Scientist: The target is a CS domain-containing protein from Brachionus: MEPIRPNYSFEENDKNVTFVLIIDDLKVKRKLSRKFQKYPINARVINQSFEEQSINFTIKSLNNSIVYQFLIKRLPTQIIVEKTKIKYDNNKIELILTKAETETWKPYVEYDFETINLIK

The starting nanobody, numbered sequentially along its chain, is: QVQLQESGGGLVQAGGSLRLSCAASGSDDTFDIMGWYRQAPGKQRELVAHSDEDSDTYYADSVKGRFTISRDNAKNTVYLQMNSLKPEDTAVYYCNAEHFDDNGLRRAYWGQGTQVTVSS

The predicted pose of the binder on its target:
């Protein structure tokens, strides 16, 4: 099955960019050992590649076999990879990236982050 | 180092039963998810069943009502009771265990696989 790009929202401050991926019917469970940490129980993470200037997060829904892929081949600026965090909640996944520079990424939202060279 | 060891595979006539076991060593902590995948010749590996640490379960539609997953967290062991076996259940069965770390990144471990063959 061909992957689809999830709907998402974009949030930003001076240090962080957060992509809030909308994954309909995603269910999570709280870890017994870490009370506030949650993980998906009806979907399987099949790719979680975070690099300095690219990301690929891919998750497969177990209920309907839909594969969601959130891929950005070239980020506007570099990220600090080791500070990457993923938060799971019902119906959504937050990808929290730490920018290496304070430059805003807002201009790139219009192009769905697919065509970086057109935005300055 | 985490190691997973499957047991309980073999040859069985259609309509028969088998019980698979998988023991994890090299970790004192329980896993967030333990489960079973299978791969038939010429096919992609597919999820059969998984169980979270609180014993909530998922089953593939093809095995619902025939297979039962269970966990013994004290032994870091997951089981698959396979009843009413069909020739279509013939595959190598792989044990899987997963953690989500403090940053929400998935770590997955796999066993070597155990052959299940169902003769007509």
């Amino acid at each position: 099955m061909e992957p689809i790009r999830p709907n998402y929202s974009f949030e930003e401050n001076d240090k962080n960019v957060t992509f809030v991926l909308i994954i309909d019917d995603l269910k999570v469970k709280r870890k017994l050992s870490r009370k506030f940490q949650k993980y998906p129980i009806n979907a399987r993470v099949i790719n979680q590649s975070f690099e300095e200037q690219s990301i690929n997060f891919t998750i497969k829904s177990l209920n309907n076999s839909i594969v969601y892929q959130f891929l950005i081949k070239r980020l506007p600026t570099q990220i600090i990879v080791e500070k990457t965090k993923i938060k799971y909640d019902n119906n959504k996944i937050e990808l929290i990236l730490t920018k290496a520079e304070t430059e805003t990424w807002k201009p790139y939202v219009e192009y769905d982050f697919e065509t970086i060279n057109l935005i300055k | 180092q985490v190691q997973l060891q499957e047991s309980g595979g073999g040859l069985v006539q259609a309509g028969g039963s088998l019980r698979l076991s998988c023991a994890a060593s090299g970790s004192d902590d329980t896993f967030d998810i333990m489960g079973w995948y299978r791969q038939a010749p010429g096919k992609q590996r597919e999820l059969v069943a998984h169980s979270d640490e609180d014993s909530d379960t998922y089953y593939a539609d093809s095995v619902k009502g025939r297979f039962t997953i269970s966990r013994d967290n004290a032994k870091n062991t997951v089981y698959l009771q396979m009843n009413s076996l069909k020739p279509e259940d013939t595959a190598v069965y792989y044990c899987n265990a997963e953690h989500f770390d403090d940053n929400g990144l998935r770590r997955a471990y796999w066993g070597q696989g155990t052959q299940v063959t169902v003769s007509s």

Colleague: All structures and effects on binding here are computed rather than measured.

Scientist: How does L105E alter the interaction with the target?

Colleague: The predicted interaction is diminished. In CDR3, L105 rests against target Q48, F50 and I86, whereas glutamate keeps only Q48. A charge probably suits this largely greasy patch poorly.

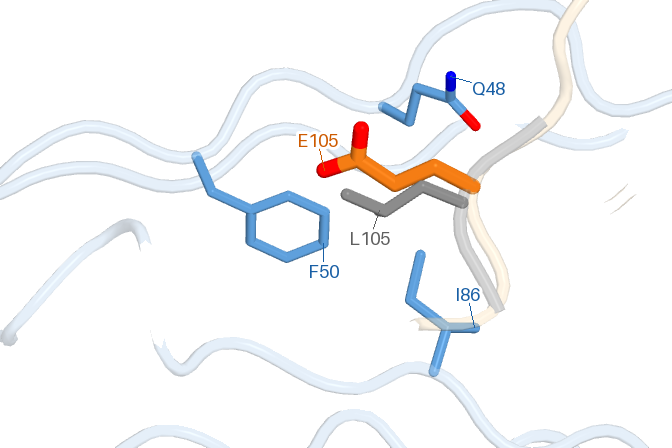
L105E near target Q48, F50 and I86, with the old side chain gray, the new one orange and target residues blue. The close-ups each come from a single predicted structure, whose polar contacts are dashed; the text goes by what most predictions agree on, which may be fewer bonds.

Scientist: Should I expect D52Y+E98L+R107L to change binding?

Colleague: Yes, for the better in the prediction, making this the best design so far. In CDR2, Y52 gives up a salt bridge to target K29 but lies against K29 and I41, hydrogen-bonding to the I41 backbone. In CDR3, L98 gains contact with target R44, while position 107 still has no steady partner. The added packing may help, though no replacement is isolated.

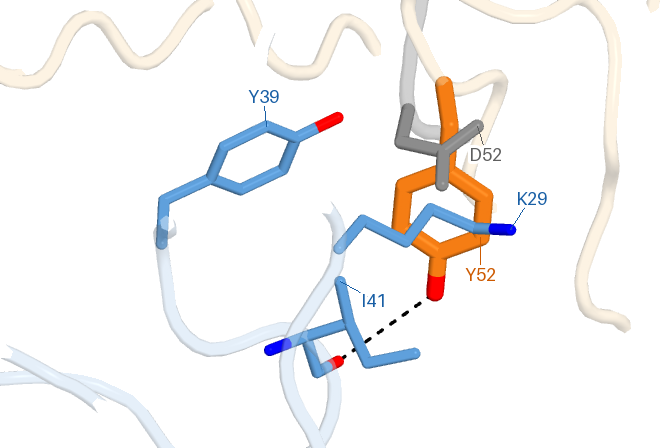
D52Y with target K29, Y39 and I41.

Scientist: What does Y52F+F100L+L105I do to the strength of the complex?

Colleague: It greatly weakens the modelled complex, leaving no reliable pose. The mutant removes Y52's hydroxyl, reshapes residue 105, and loses the CDR3 ring of F100, which sits against target Y39, P40 and Y88. Staying hydrophobic seems insufficient.

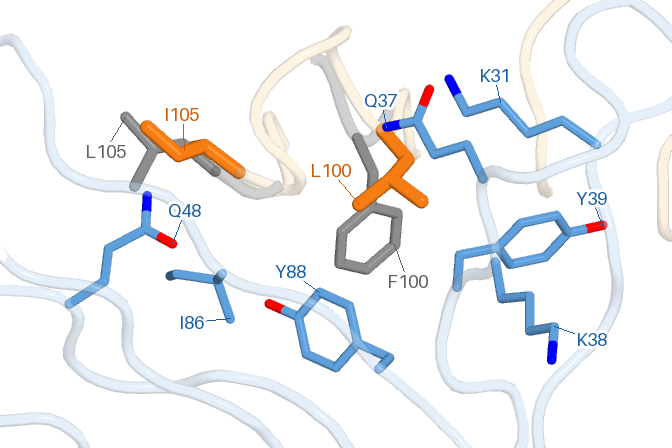
F100L and L105I overlaid on the earlier pose, near target Y39, Q48, I86 and Y88.

Scientist: What does D56R+L98D+F100L do to affinity?

Colleague: Predicted affinity drops sharply. In CDR2, D56's salt bridge to target K29 becomes a meeting of positive charges, and L100 loses contact with target P40. D98 forms a salt bridge to target R44, but that doesn't rescue the combination.

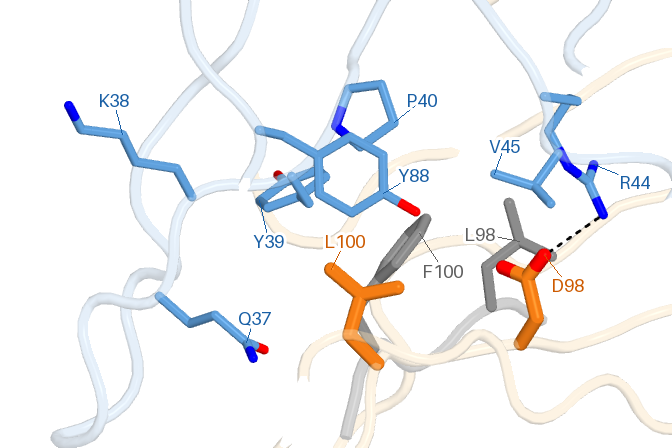
F100L and L98D with target Y39, P40, R44 and Y88.

Scientist: Would ordering G104M give me a better binder?

Colleague: No, a roughly equivalent one by prediction, so glycine stays. This CDR3 residue trades a backbone hydrogen bond to target Y88 for packing against target K31, Q37, Y39, I86 and Y88. The gain and loss may cancel.

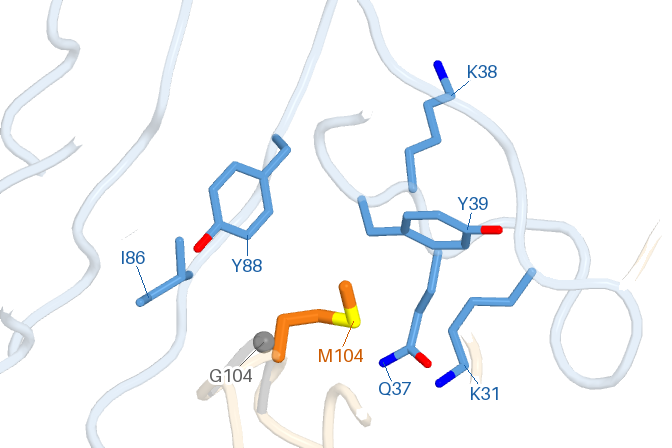
G104M among target K31, Q37, Y39, I86 and Y88.

Scientist: How does D54N+F100D+G104Y alter the interaction?

Colleague: The computed interaction is greatly diminished, with no dependable placement. CDR2 loses the charge that pairs D54 with target K29, aspartate replaces the well-packed F100 ring, and position 104 gains bulk. Any of these could be responsible.

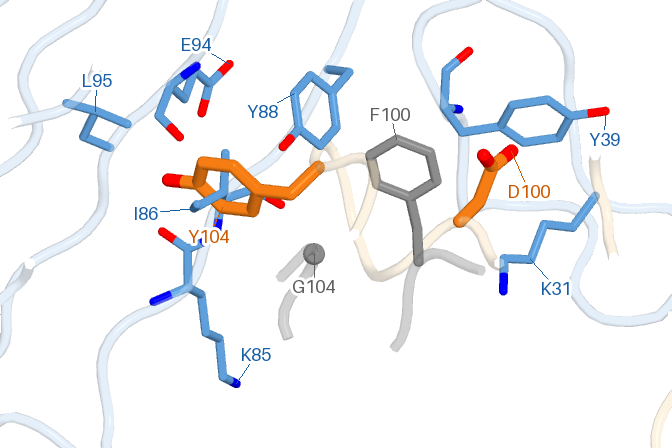
F100D and G104Y overlaid on the earlier pose, near target Y39, I86 and Y88.

Scientist: Should I expect D32N+E53G+R106M to leave binding intact?

Colleague: No, expect it to worsen. In CDR1, N32 loses a salt bridge to target K31 but hydrogen-bonds to target Q37 and Y39. In CDR2, G53 gives up packing and a hydrogen bond with target L32. In CDR3, M106 still touches target V45 but no longer bonds to its backbone.

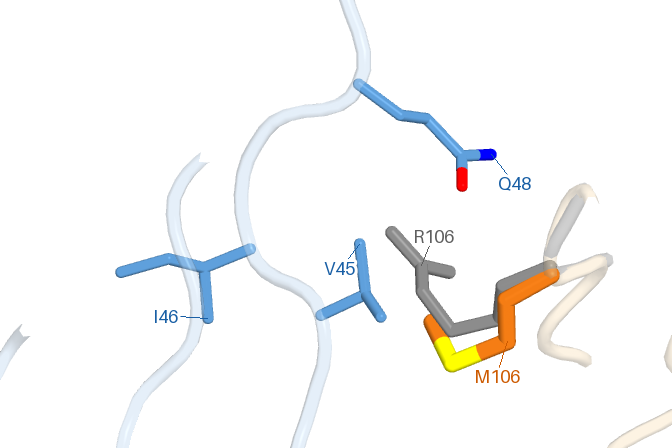
R106M with target V45, I46 and Q48.

Scientist: What does D32N alone do to the strength of the complex?

Colleague: Nothing notable in the prediction, so it isn't kept. Asparagine stays against target K31 and Y39, exchanging the salt bridge for a backbone hydrogen bond to Y39. That points to the other replacements in the previous mutant's decline.

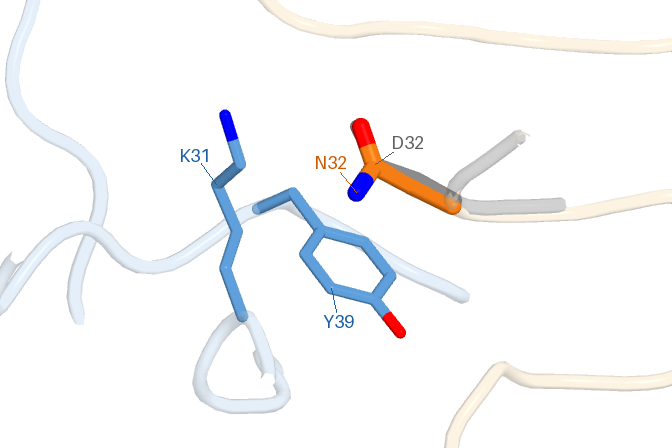
D32N with target K31 and Y39.

Scientist: What does N96W+H99Y+G104E do to affinity?

Colleague: It lowers predicted affinity severely, and no trustworthy pose emerges. All three are in CDR3: N96 hydrogen-bonds to target R44, H99 grazes target K31, and G104 bonds to target Y88. Added bulk or charge may disrupt the loop's fit.

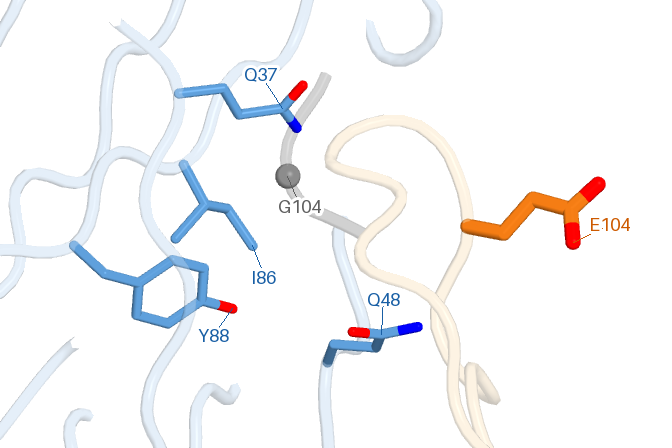
G104E overlaid on the earlier pose, near target Q37, Q48, I86 and Y88.

Scientist: Would ordering H50W+E53A+D102L give me a better binder?

Colleague: No, a far worse one by prediction, without a settled pose. H50 in CDR2 only brushes target I41 and L62, and tryptophan may crowd them. A53 cannot make E53's side-chain bond to target L32, and L102 in CDR3 removes a salt bridge to target R34.

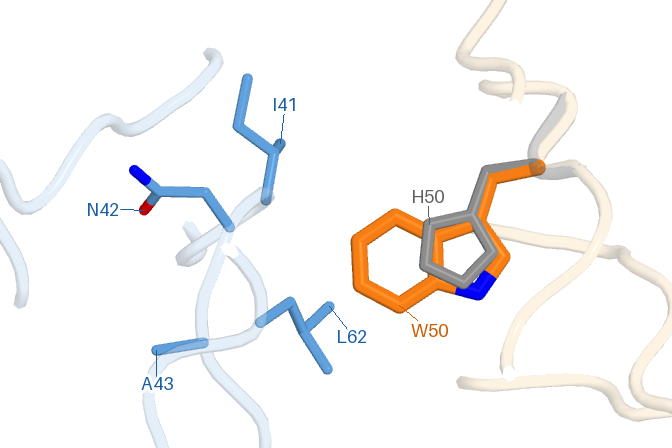
H50W overlaid on the earlier pose, near target I41 and L62.

Scientist: How does R106Q alter the interaction?

Colleague: The predicted interaction is enhanced, and this becomes the best design so far. Glutamine keeps arginine's packing on target V45 and its hydrogen bonds with target V45 and Q48, so the contacts don't explain the gain. Removing a positive charge near target R44 might help.

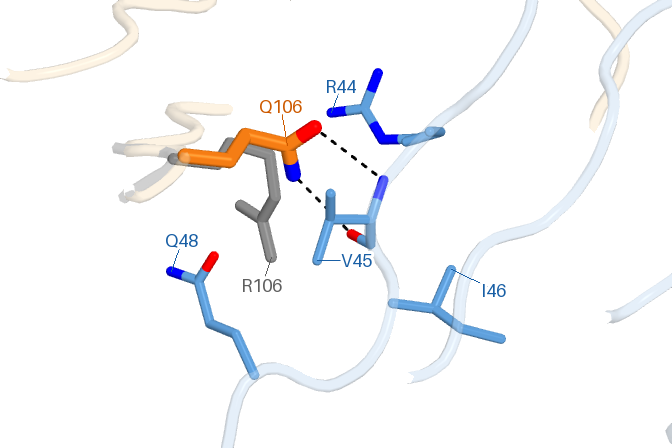
R106Q with target R44, V45 and Q48.

Scientist: Should I expect Y52K+N96G+L105T to change binding?

Colleague: Yes, much for the worse. The modelled binder sits differently, and none of these positions retains steady contact. Their former partners were target K29, I41, R44, Q48 and I86. Lysine near K29 may be repelled, and the smaller residues offer less surface.

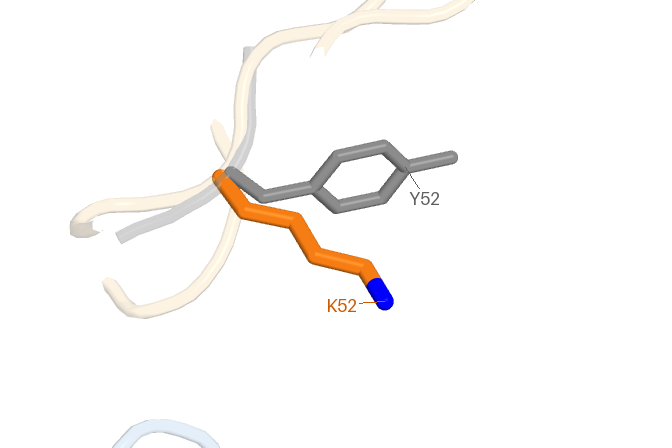
Y52K, with the old binder overlaid on the new pose and no target residue close enough to draw.

Scientist: What does L105N do to the strength of the complex?

Colleague: It weakens the predicted complex. The pose changes, and residue 105 leaves target Q48 and I86 for K85. Since both glutamate and neutral asparagine fare worse, losing leucine's nonpolar surface seems a likelier cause than charge alone.

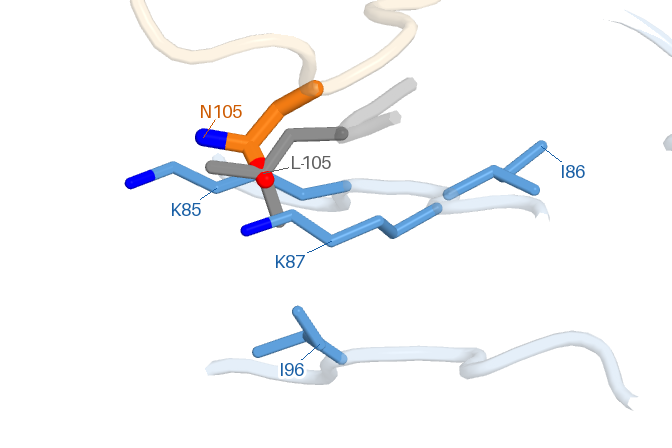
L105N near target K85 and I86, with the old binder overlaid on the new pose.

Scientist: What does D54Y+G104M+L105Y do to affinity?

Colleague: Computed affinity falls steeply, and the pose shifts. Y54 loses the salt bridge to target K29, Y105 only skims target I86, and binder N96 and L98 let go of target R44. M104 touches target Y39 and Y88 and was tolerated alone earlier, so the tyrosines are more suspect.

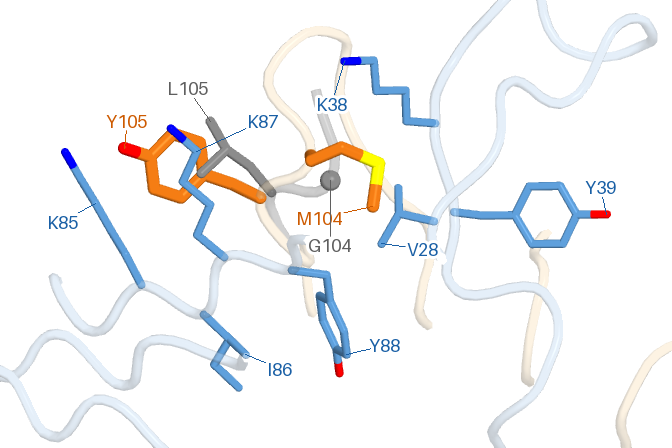
G104M and L105Y near target Y39, I86 and Y88, with the old binder overlaid on the new pose.

Scientist: Would ordering D32N+D102T+A108D give me a better binder?

Colleague: Yes, a better predicted binder, now the best design so far. N32 again bonds through its backbone to target Y39, and T102 rests against target R34 in place of a salt bridge. In CDR3, D108 turns a glancing contact with target R44 into a salt bridge. D32N was neutral earlier, so the CDR3 replacements probably matter more, though neither is isolated.

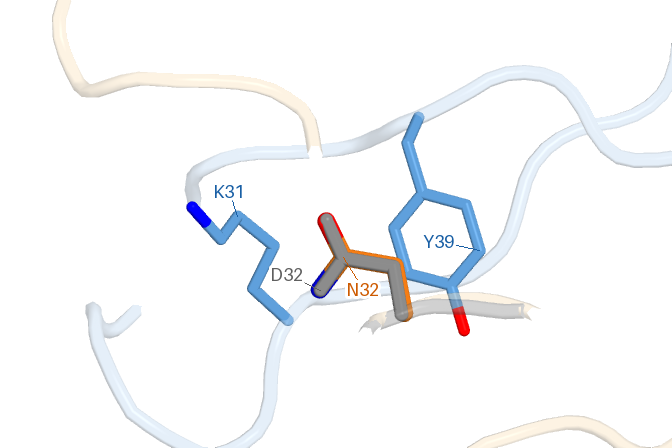
D32N beside target K31 and Y39.

Scientist: How does I33L alter the interaction?

Colleague: The modelled interaction is greatly diminished. I33 in CDR1 leans on target Y39, and leucine loses that contact. Binder F100, T102 and W110 also lose contacts with target K31, R34 and R44, respectively. Isoleucine's branching close to the backbone may help seat the loops.

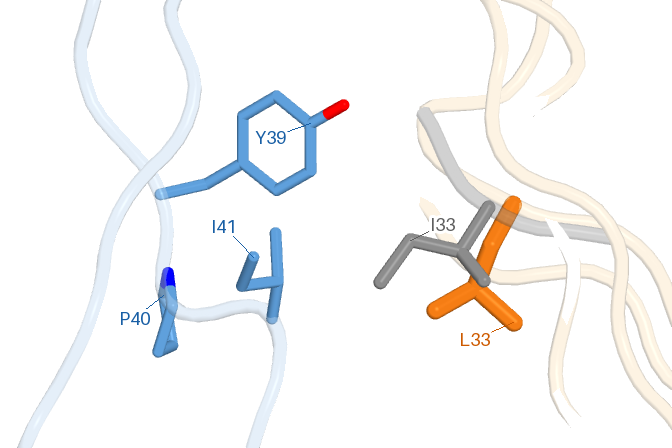
I33L with target Y39, P40 and I41.

Scientist: Should I expect E53D+T102D+Q106L to leave binding intact?

Colleague: No, it is predicted to worsen. D53 keeps the hydrogen bond to target L32 and adds contacts with target K31 and Y39, but stops packing on L32. D102 restores the salt bridge to target R34, while L106 cannot bond to the target V45 backbone. Binder F100 and G104 lose backbone bonds too.

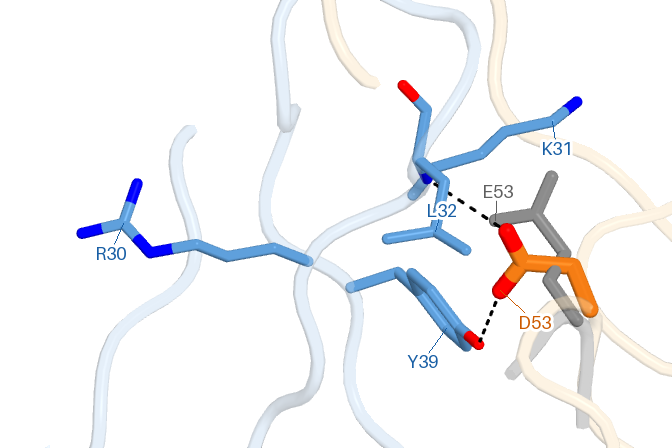
E53D with target K31, L32 and Y39.

Scientist: What does N32L+G104Y+Q106R do to the strength of the complex?

Colleague: It weakens it greatly in the prediction. Binder L32 loses the backbone bond to target Y39, and Y104 trades the bond to target Y88 for contact with Q37. R106 bonds to target A43 instead of V45 and Q48. Binder F100 also leaves target P40, suggesting a disturbed CDR3.

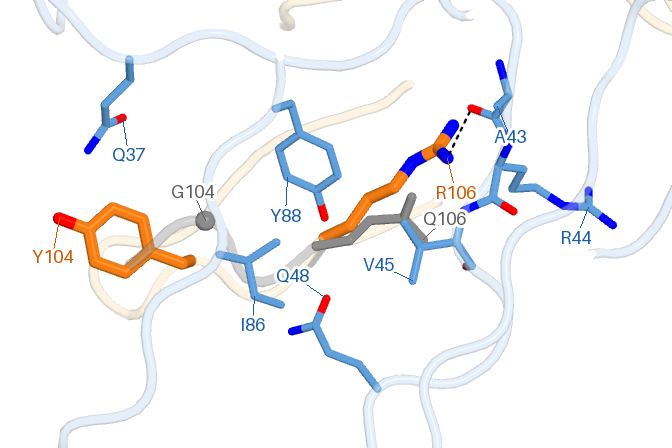
Q106R and G104Y with target Q37, A43, R44, V45 and Y88.

Scientist: What does Y52G+D54W+L98H do to affinity?

Colleague: It lowers expected affinity. G52 gives up tyrosine's contacts with target K29 and I41. W54 lies against target K29 and L32 and bonds to the R30 backbone, but neither it nor binder D56 now forms a salt bridge to K29. H98 hydrogen-bonds to target R44. The new contacts apparently don't repay the losses.

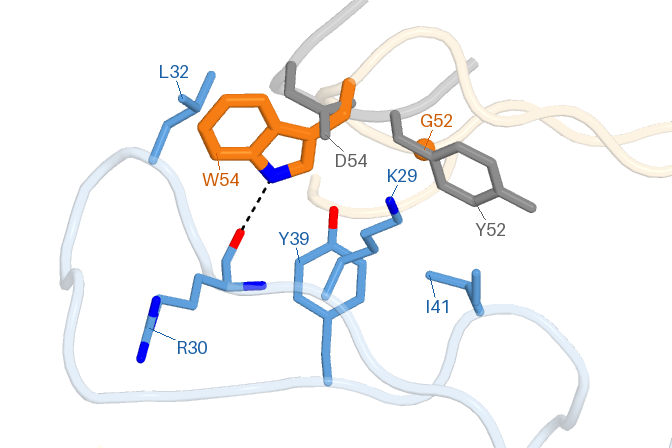
D54W and Y52G with target K29, R30, L32 and I41.

Scientist: Which design is best overall?

Colleague: The one carrying D32N+D52Y+E98L+D102T+R106Q+R107L+A108D, with a confidently modelled interface and far better predicted binding than the start: QVQLQESGGGLVQAGGSLRLSCAASGSDDTFNIMGWYRQAPGKQRELVAHSYEDSDTYYADSVKGRFTISRDNAKNTVYLQMNSLKPEDTAVYYCNALHFDTNGLQLDYWGQGTQVTVSS

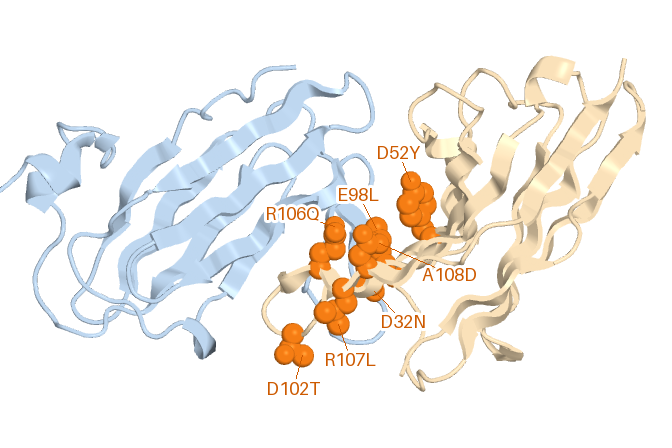
The whole complex, with the target pale blue, the binder pale orange and side chains that differ from the start as orange spheres.

Scientist: What does this target want from a binder?

Colleague: The predictions favor nonpolar packing alongside acidic or neutral partners for its basic residues. Single replacements give the clearest evidence: isoleucine at binder position 33 against target Y39, leucine at 105 by target Q48, and glutamine over arginine at 106, bonding to the target V45 backbone.

Combined replacements suggest keeping F100 against target Y39, P40 and Y88, Y52 against target K29 and I41, and E53 on target L32. They also favor D54 and D56 facing target K29, with N96, L98 and D108 around target R44. Position 32 tolerates aspartate or asparagine. Position 104 tolerates glycine or methionine, while tyrosine and glutamate appear there only in much poorer mutants.

The predictions argue against positive charges near target K29 or R44, polar residues at binder position 105, and assuming that similar hydrophobic side chains are interchangeable.